User: An isoleucine sits on one of this target's helices, with a glutamate and an aspartate about a turn away. The target is a carrier domain-containing protein from Bacillus, and the binder is an 81-residue minibinder.

Target sequence: MTMDATPYDRFIKTIAFFSFINQNVTYINLLERSRGMNELTLTEVEEKIVQLVMNKLSLNEQPGRDDSLKALGLNSVQIVSFVISLEDTFHIAFEDEELHPDHFRTLDRLFTLVKNKLTKTL

Starting binder: SKWRKKLLKILRFIRKNFGPQIAEQILDAVAEHVDDDNLEEAAMIAFAAAKELAKANGDDDDDFDEDDFEEFFDLVDDLDD

Co-folded model of the target and the binder:
Amino acid sequence: MTMDATPYDRFIKTIAFFSFINQNVTYINLLERSRGMNELTLTEVEEKIVQLVMNKLSLNEQPGRDDSLKALGLNSVQIVSFVISLEDTFHIAFEDEELHPDHFRTLDRLFTLVKNKLTKTL
Amino acid sequence: SKWRKKLLKILRFIRKNFGPQIAEQILDAVAEHVDDDNLEEAAMIAFAAAKELAKANGDDDDDFDEDDFEEFFDLVDDLDD
Repeated sequence: MTMDATPYDRFIKTIAFFSFINQNVTYINLLERSRGMNELTLTEVEEKIVQLVMNKLSLNEQPGRDDSLKALGLNSVQIVSFVISLEDTFHIAFEDEELHPDHFRTLDRLFTLVKNKLTKTL
Repeated sequence: SKWRKKLLKILRFIRKNFGPQIAEQILDAVAEHVDDDNLEEAAMIAFAAAKELAKANGDDDDDFDEDDFEEFFDLVDDLDD
């Protein structure tokens, strides 16, 4: 595989151009995140995780705790995207060992991952 | 596995330097245009996007190519300790 720029160059410039135009709204969204997330209850943590999963996978209904998230569309690239969303939402930074795909198989495993991280960080 | 870590390092770099919403927008666009499990291609595109963002903001006017891509990951791997 090569990194010949021709097919990626067109795609990358489109992404960068779109991101550049949208820079002006970033400041407003930063203000919305400044609330004190560190004082969340465990139930609130689960609710936020469900919201993120439903938004990322465009779901109309909450999945069951043991439902396969991969079967609902959470692939390897989307797991990375979801990790970034989790870090931003909960103000945490995951270690490499915490990113094993088994943690993202179900809501139950995902709840356990995030709750453990928040407890360890707090 | 190896490419998942590289993709995360690139996106955290973008988040740190350009904001978390720009990082999310890039990743959403990548996920729409890359094979669902091709983390290598996703990482390469995210790196190229970081390069274009740096050019657009005037932080760095260098042209990046394949050699720059490998140099970046070598440096990031060294600093991740």

How do they fit together?

Expert: Every structure and effect here is a model's prediction, with no binding measurements behind it. Your isoleucine is the target's Ile84, which joins Val80 and Val83 in a hydrophobic patch beside Glu87 and Asp88. The binder's first helix covers that patch, its second and third reach the target's Phe11, Ile12 and Ile15, and the loop between them meets target residues 75 to 77. Each round is compared with the parent sequence, the best design so far.

User: What do Pro20Tyr and Ala31Glu do in the binder's second helix?

Expert: Predicted affinity rises. Pro20 touches the target's Leu30 and Asp88, whereas tyrosine spreads across Arg33, Ile84, Ser85 and Asp88 and hydrogen-bonds to Ser85. Ala31 only grazes the target's Val77, while glutamate reaches Gln78 and hydrogen-bonds to Ser81. Either larger side chain could be responsible, and both enter the parent sequence.

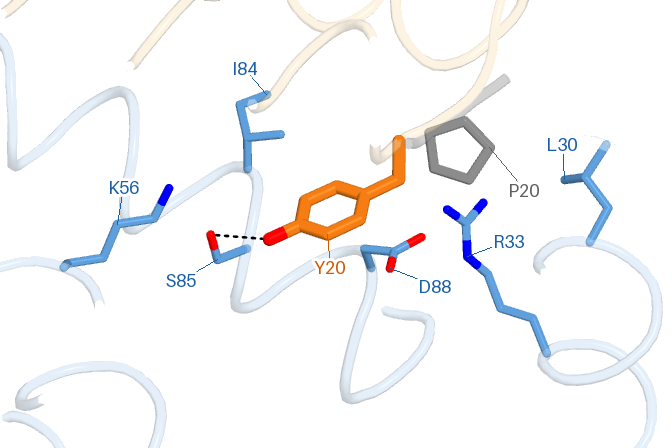
Pro20Tyr near the target's Ile84, Ser85 and Asp88, with the old side chain gray, the new one orange and target residues blue. Dashes in these pictures mark polar contacts in a single prediction; a bond that most other predictions lack is treated as absent in the text.

User: And Val30Leu, in the same helix?

Expert: The binder is far less likely to bind, by the model. Val30 lightly brushes the target's Phe11 and Val77, and with leucine no reliable complex emerges. There may be no room for a longer side chain.

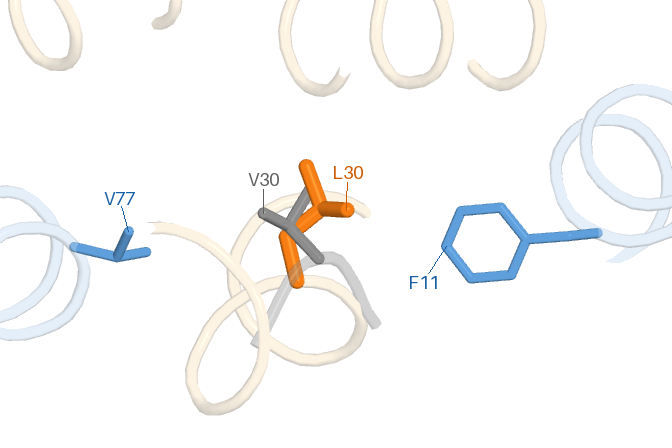
Val30Leu laid onto the parent's pose, beside the target's Phe11 and Val77.

User: What about Ala42Tyr, in the third helix?

Expert: Predicted affinity falls sharply. The alanine's methyl group rests against the target's Val77, and the tyrosine variant cannot be placed with confidence. A ring probably overfills this spot, so alanine stays.

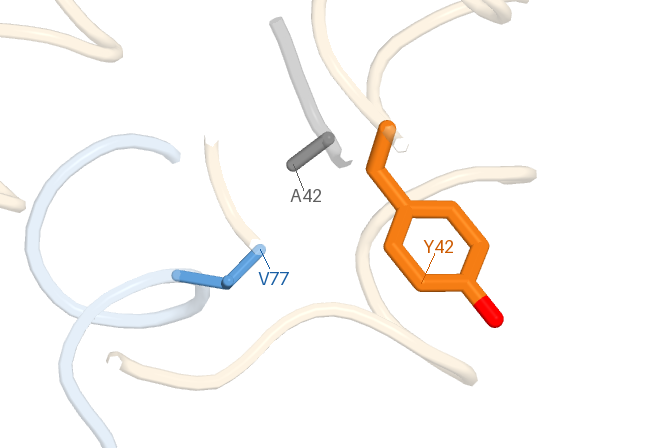
Ala42Tyr laid onto the parent's pose, beside the target's Val77.

User: How does Leu7Tyr fare in the first helix?

Expert: It is predicted to stabilize the complex, and it is carried forward. Both side chains lie against the target's Val80, which the ring may cover more fully. Elsewhere, binder Asp36 regains a backbone hydrogen bond to Val77 and binder Arg15 loses touch with Ile84, so the cause is uncertain.

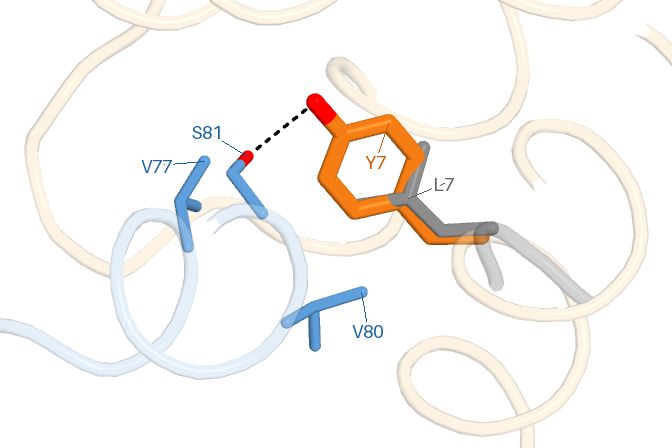
Leu7Tyr with the target's Val77, Val80 and Ser81.

User: What happens with Asp35Glu, in the loop?

Expert: Predicted affinity holds steady. Either acid only skims the target's Val77. Binder Asp37 loses its hydrogen bonds to the target's Ser76 at no evident net cost, and the parent sequence stands.

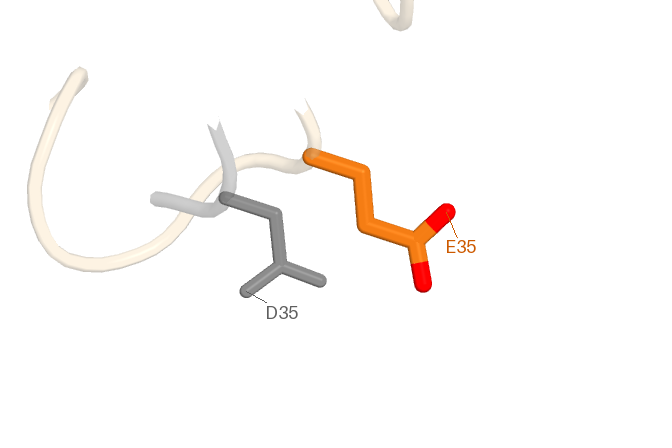
Asp35Glu, with no target residue close enough to be drawn.

User: And Arg12Lys, in the first helix?

Expert: This variant is predicted to bind much more weakly. Arginine forms a salt bridge with the target's Glu87 and a hydrogen bond to the backbone of Phe94. Lysine keeps only the salt bridge, which suggests that positive charge alone is not enough.

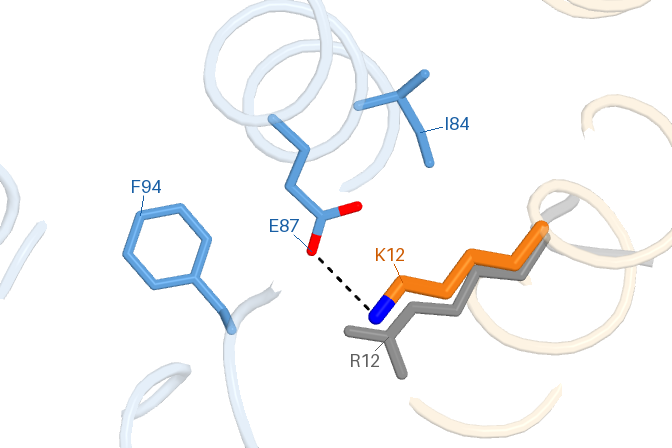
Arg12Lys with the target's Ile84, Glu87 and Phe94.

User: What do Lys5Ile, Tyr20Ile and Leu39Ile do together?

Expert: They are predicted to be harmful. Ile5 touches the target's Asp96 but cannot form lysine's salt bridge. Ile20 keeps Asp88 while giving up Ile84 and Ser85, and Ile39 keeps Val77 but loses Ser76. Each gives something up, so the blame cannot be assigned to one.

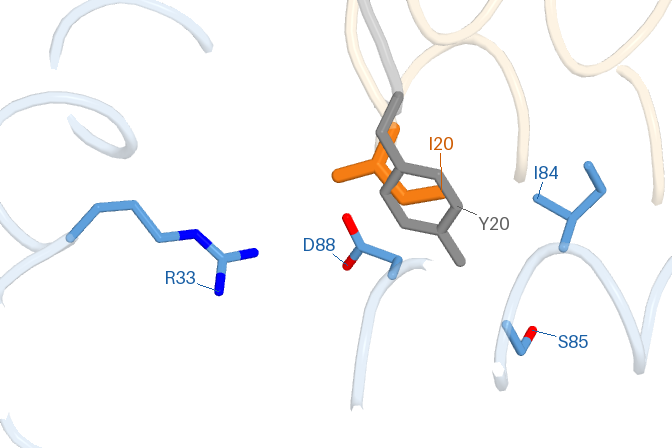
Tyr20Ile with the target's Arg33, Ile84, Ser85 and Asp88.

User: How about Arg12Ile, Ile22Ala and Ala49Val?

Expert: Predicted affinity falls steeply, and the model finds no trustworthy arrangement. In the parent sequence, Ile22 grazes the target's Ser19 and Gln23, and Ala49 sits against the target's Ile12. Isoleucine cannot replace Arg12's polar links to Glu87 and Phe94, a plausible cause, though the other mutations may contribute.

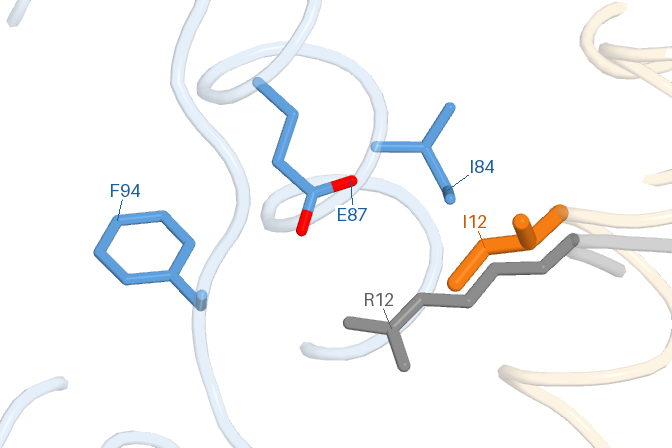
Arg12Ile with the target's Ile84, Glu87 and Phe94.

User: And Leu11Ala with Arg15Lys and Asn57Gln?

Expert: The binder is predicted to bind more tightly, and all three are kept. Ala11 still touches the target's Ile84, and binder Arg12 now leans on it too. Arg15's salt bridge to Glu87 gives way to one from Lys15 to Asp88, while Gln57 just reaches the target's Phe20, where asparagine has no steady partner. Giving each acid its own basic partner may help, but no mutation is isolated.

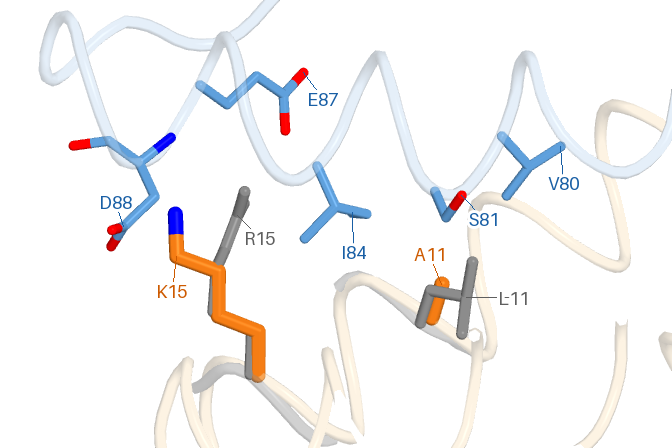
Arg15Lys and Leu11Ala with the target's Ile84, Glu87 and Asp88.

User: What does His33Glu do in the second helix?

Expert: It is predicted to be harmless, with no gain to carry forward. Glutamate lies against the target's Phe11 as histidine does, so this contact apparently needs no ring.

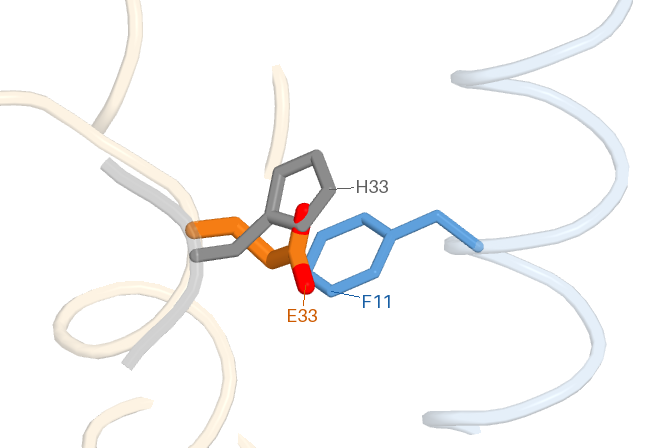
His33Glu beside the target's Phe11.

User: And Lys5Arg, in the first helix?

Expert: Predicted affinity barely moves. In the current parent sequence, Lys5 touches the target's Asp96 without a salt bridge. Arginine forms one, but exposed ion pairs often add little because water competes for both charges. Lysine stays.

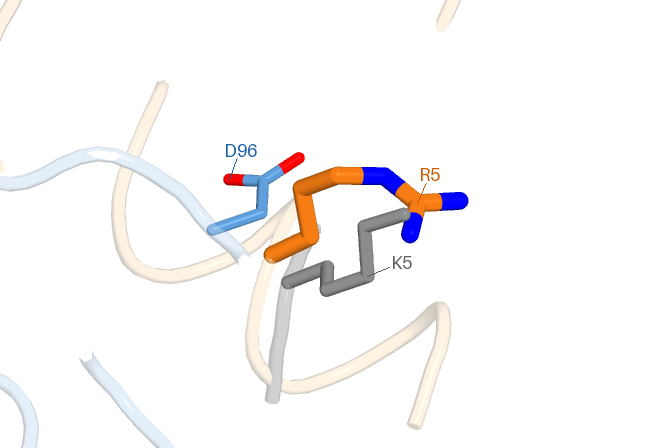
Lys5Arg beside the target's Asp96.

User: What comes of Tyr20Asn, Asp36Leu and Glu52Tyr?

Expert: The set is predicted to destabilize the complex. Asn20 hydrogen-bonds to the target's Asp88 but leaves Ile84 and Ser85. Leu36 trades a hydrogen bond to Asn75 for contact with Gln78 and backbone bonds to Ser76 and Val77. Tyr52 meets the target's Ile15 instead of Ile12 and Lys13. The whole binder shifts and Lys15 loses its salt bridge, so no single cause stands out.

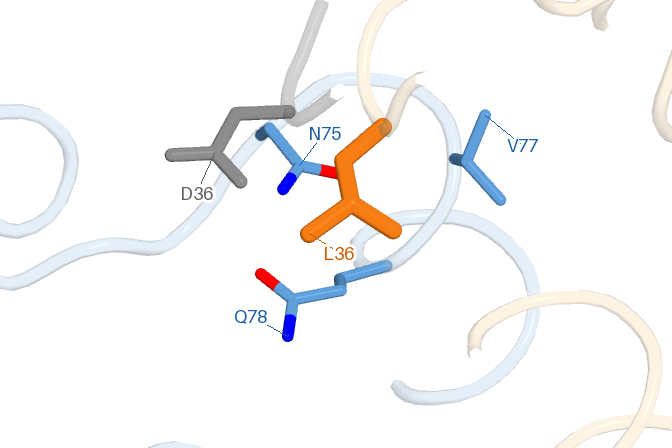
Asp36Leu with the target's Asn75, Val77 and Gln78.

User: How does Ala49Tyr fare in the third helix?

Expert: The binder is about as likely to bind as before, by the model. Alanine just brushes the target's Ile12 and Ala16, while tyrosine lies against Tyr8, Phe11 and Ile12, with a backbone hydrogen bond to Tyr8. However, binder Ile45 and Ala48 lose Ile12, and Ala29 loses the target's Ile15. The changes seem to cancel, and alanine remains.

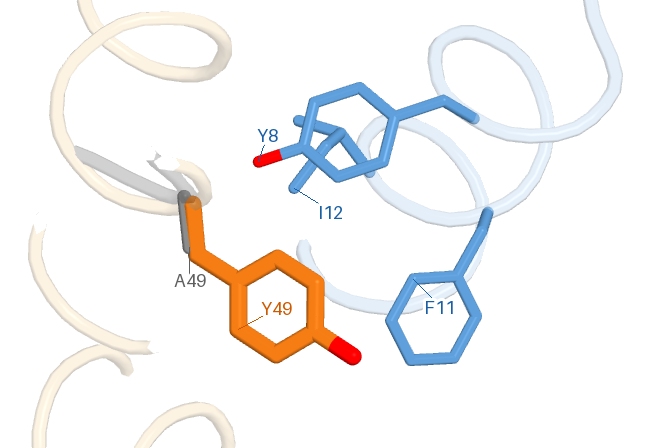
Ala49Tyr near the target's Tyr8, Phe11 and Ile12, with the old binder laid onto the new pose.

User: And Asp36Pro, in the loop?

Expert: No real change in affinity is predicted, so it is not adopted. Proline still touches the target's Asn75, replacing aspartate's hydrogen bond there with a backbone bond to Val77.

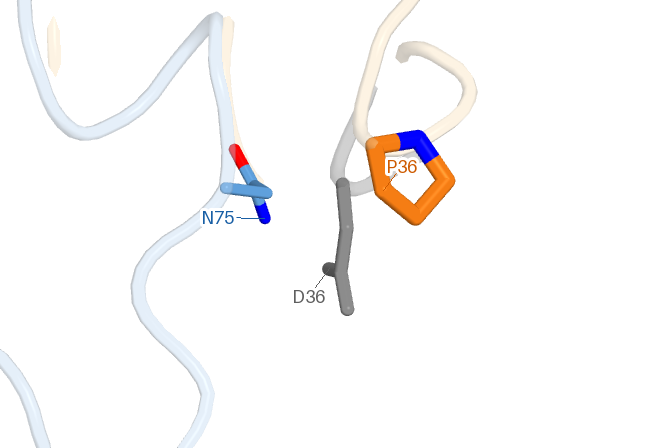
Asp36Pro beside the target's Asn75.

User: What about Arg12Gln?

Expert: It is predicted to be harmless. Glutamine hydrogen-bonds to the target's Glu87 and the Phe94 backbone, so the charge looks dispensable. It loses arginine's contact with Ile84, and binder Leu8 slips from Val80, Val83 and Ile84 toward Asp96. With no net gain, arginine stays.

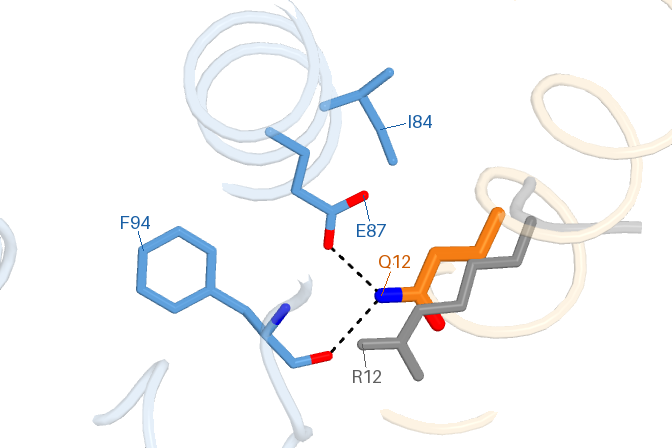
Arg12Gln near the target's Ile84, Glu87 and Phe94, with the old binder laid onto the new pose.

User: And Arg12Lys paired with Asp37Glu?

Expert: Predicted affinity falls. This time lysine holds both the target's Glu87 and the Phe94 backbone, and Glu37 keeps a hydrogen bond to Ser76, though with less contact. Binder residues 8 and 12 both lose Ile84, but that also happens with glutamine. Lysine is suspect given its earlier result, yet the contacts do not fully explain its cost.

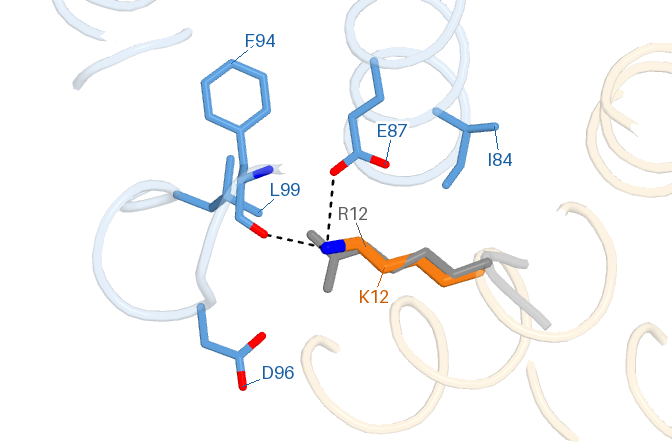
Arg12Lys with the target's Ile84, Glu87, Phe94, Asp96 and Leu99.

User: What does Asp36Ser do?

Expert: It is predicted to be neutral and is left out. Like proline, serine touches the target's Asn75 without hydrogen-bonding to it and makes a backbone bond to Val77. The aspartate side chain appears optional.

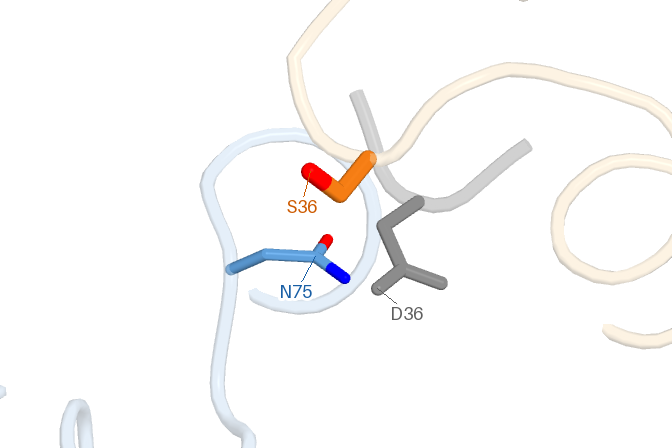
Asp36Ser beside the target's Asn75.

User: How do Tyr7Phe and Leu53Glu turn out?

Expert: The variant is predicted to bind more weakly. Phe7 keeps the target's Val80 and adds Val77. Glu53 swaps leucine's hydrophobic contact with the target's Ala16 for a hydrogen bond to Ser19, and binder Ile45 loses Ile12. A charge may suit that nonpolar surface poorly, though the missing tyrosine hydroxyl could matter too.

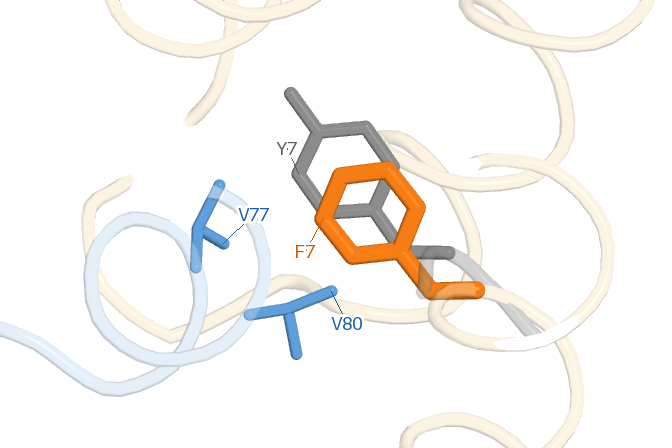
Tyr7Phe with the target's Val77 and Val80.

User: And Leu39His, early in the third helix?

Expert: Predicted affinity stays level, and leucine is retained. Histidine keeps leucine's contacts with the target's Ser76 and Val77 and adds a hydrogen bond to the Ser76 backbone. Binder Asp37 loses its own bond to Ser76 and Ala42 loses Val77, perhaps offsetting the gain.

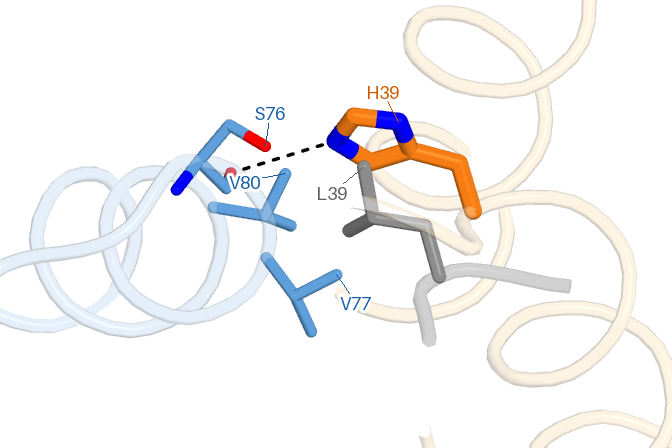
Leu39His with the target's Ser76, Val77 and Val80.

User: Which design comes out best overall?

Expert: The one carrying Leu7Tyr, Leu11Ala, Arg15Lys, Pro20Tyr, Ala31Glu and Asn57Gln. It has a confidently modelled interface and is predicted to bind far more tightly than the starting binder.

Final binder: SKWRKKYLKIARFIKKNFGYQIAEQILDAVEEHVDDDNLEEAAMIAFAAAKELAKAQGDDDDDFDEDDFEEFFDLVDDLDD

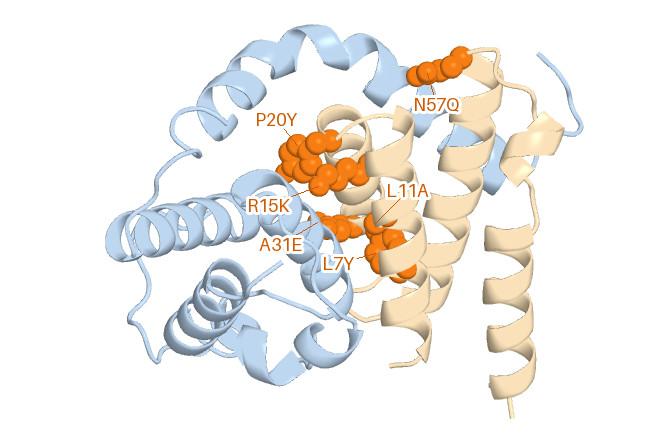
The final complex, with the target pale blue, the binder pale orange and side chains that differ from the start as orange spheres.

User: So what does this target want from a binder?

Expert: The predictions favor covering its Val80, Val83 and Ile84 patch with the binder's Tyr7, Leu8 and Ala11. Beside it, binder position 12 suits arginine or glutamine, which can hydrogen-bond to both the target's Glu87 and the Phe94 backbone, while lysine fares poorly.

Support for other positions comes from combined mutations and is less certain. It points to lysine at 15 facing the target's Asp88, tyrosine at 20 across Ile84 and Ser85, glutamate at 31 by Ser81 and Lys56, and hydrophobic leucine at 53 against Ala16.

The predictions argue against enlarging binder Val30 or Ala42 near the target's Val77. Binder positions 5, 33, 35, 36, 39 and 49 tolerate the single mutations tried, but new contacts there bring no predicted gain, often coinciding with losses nearby.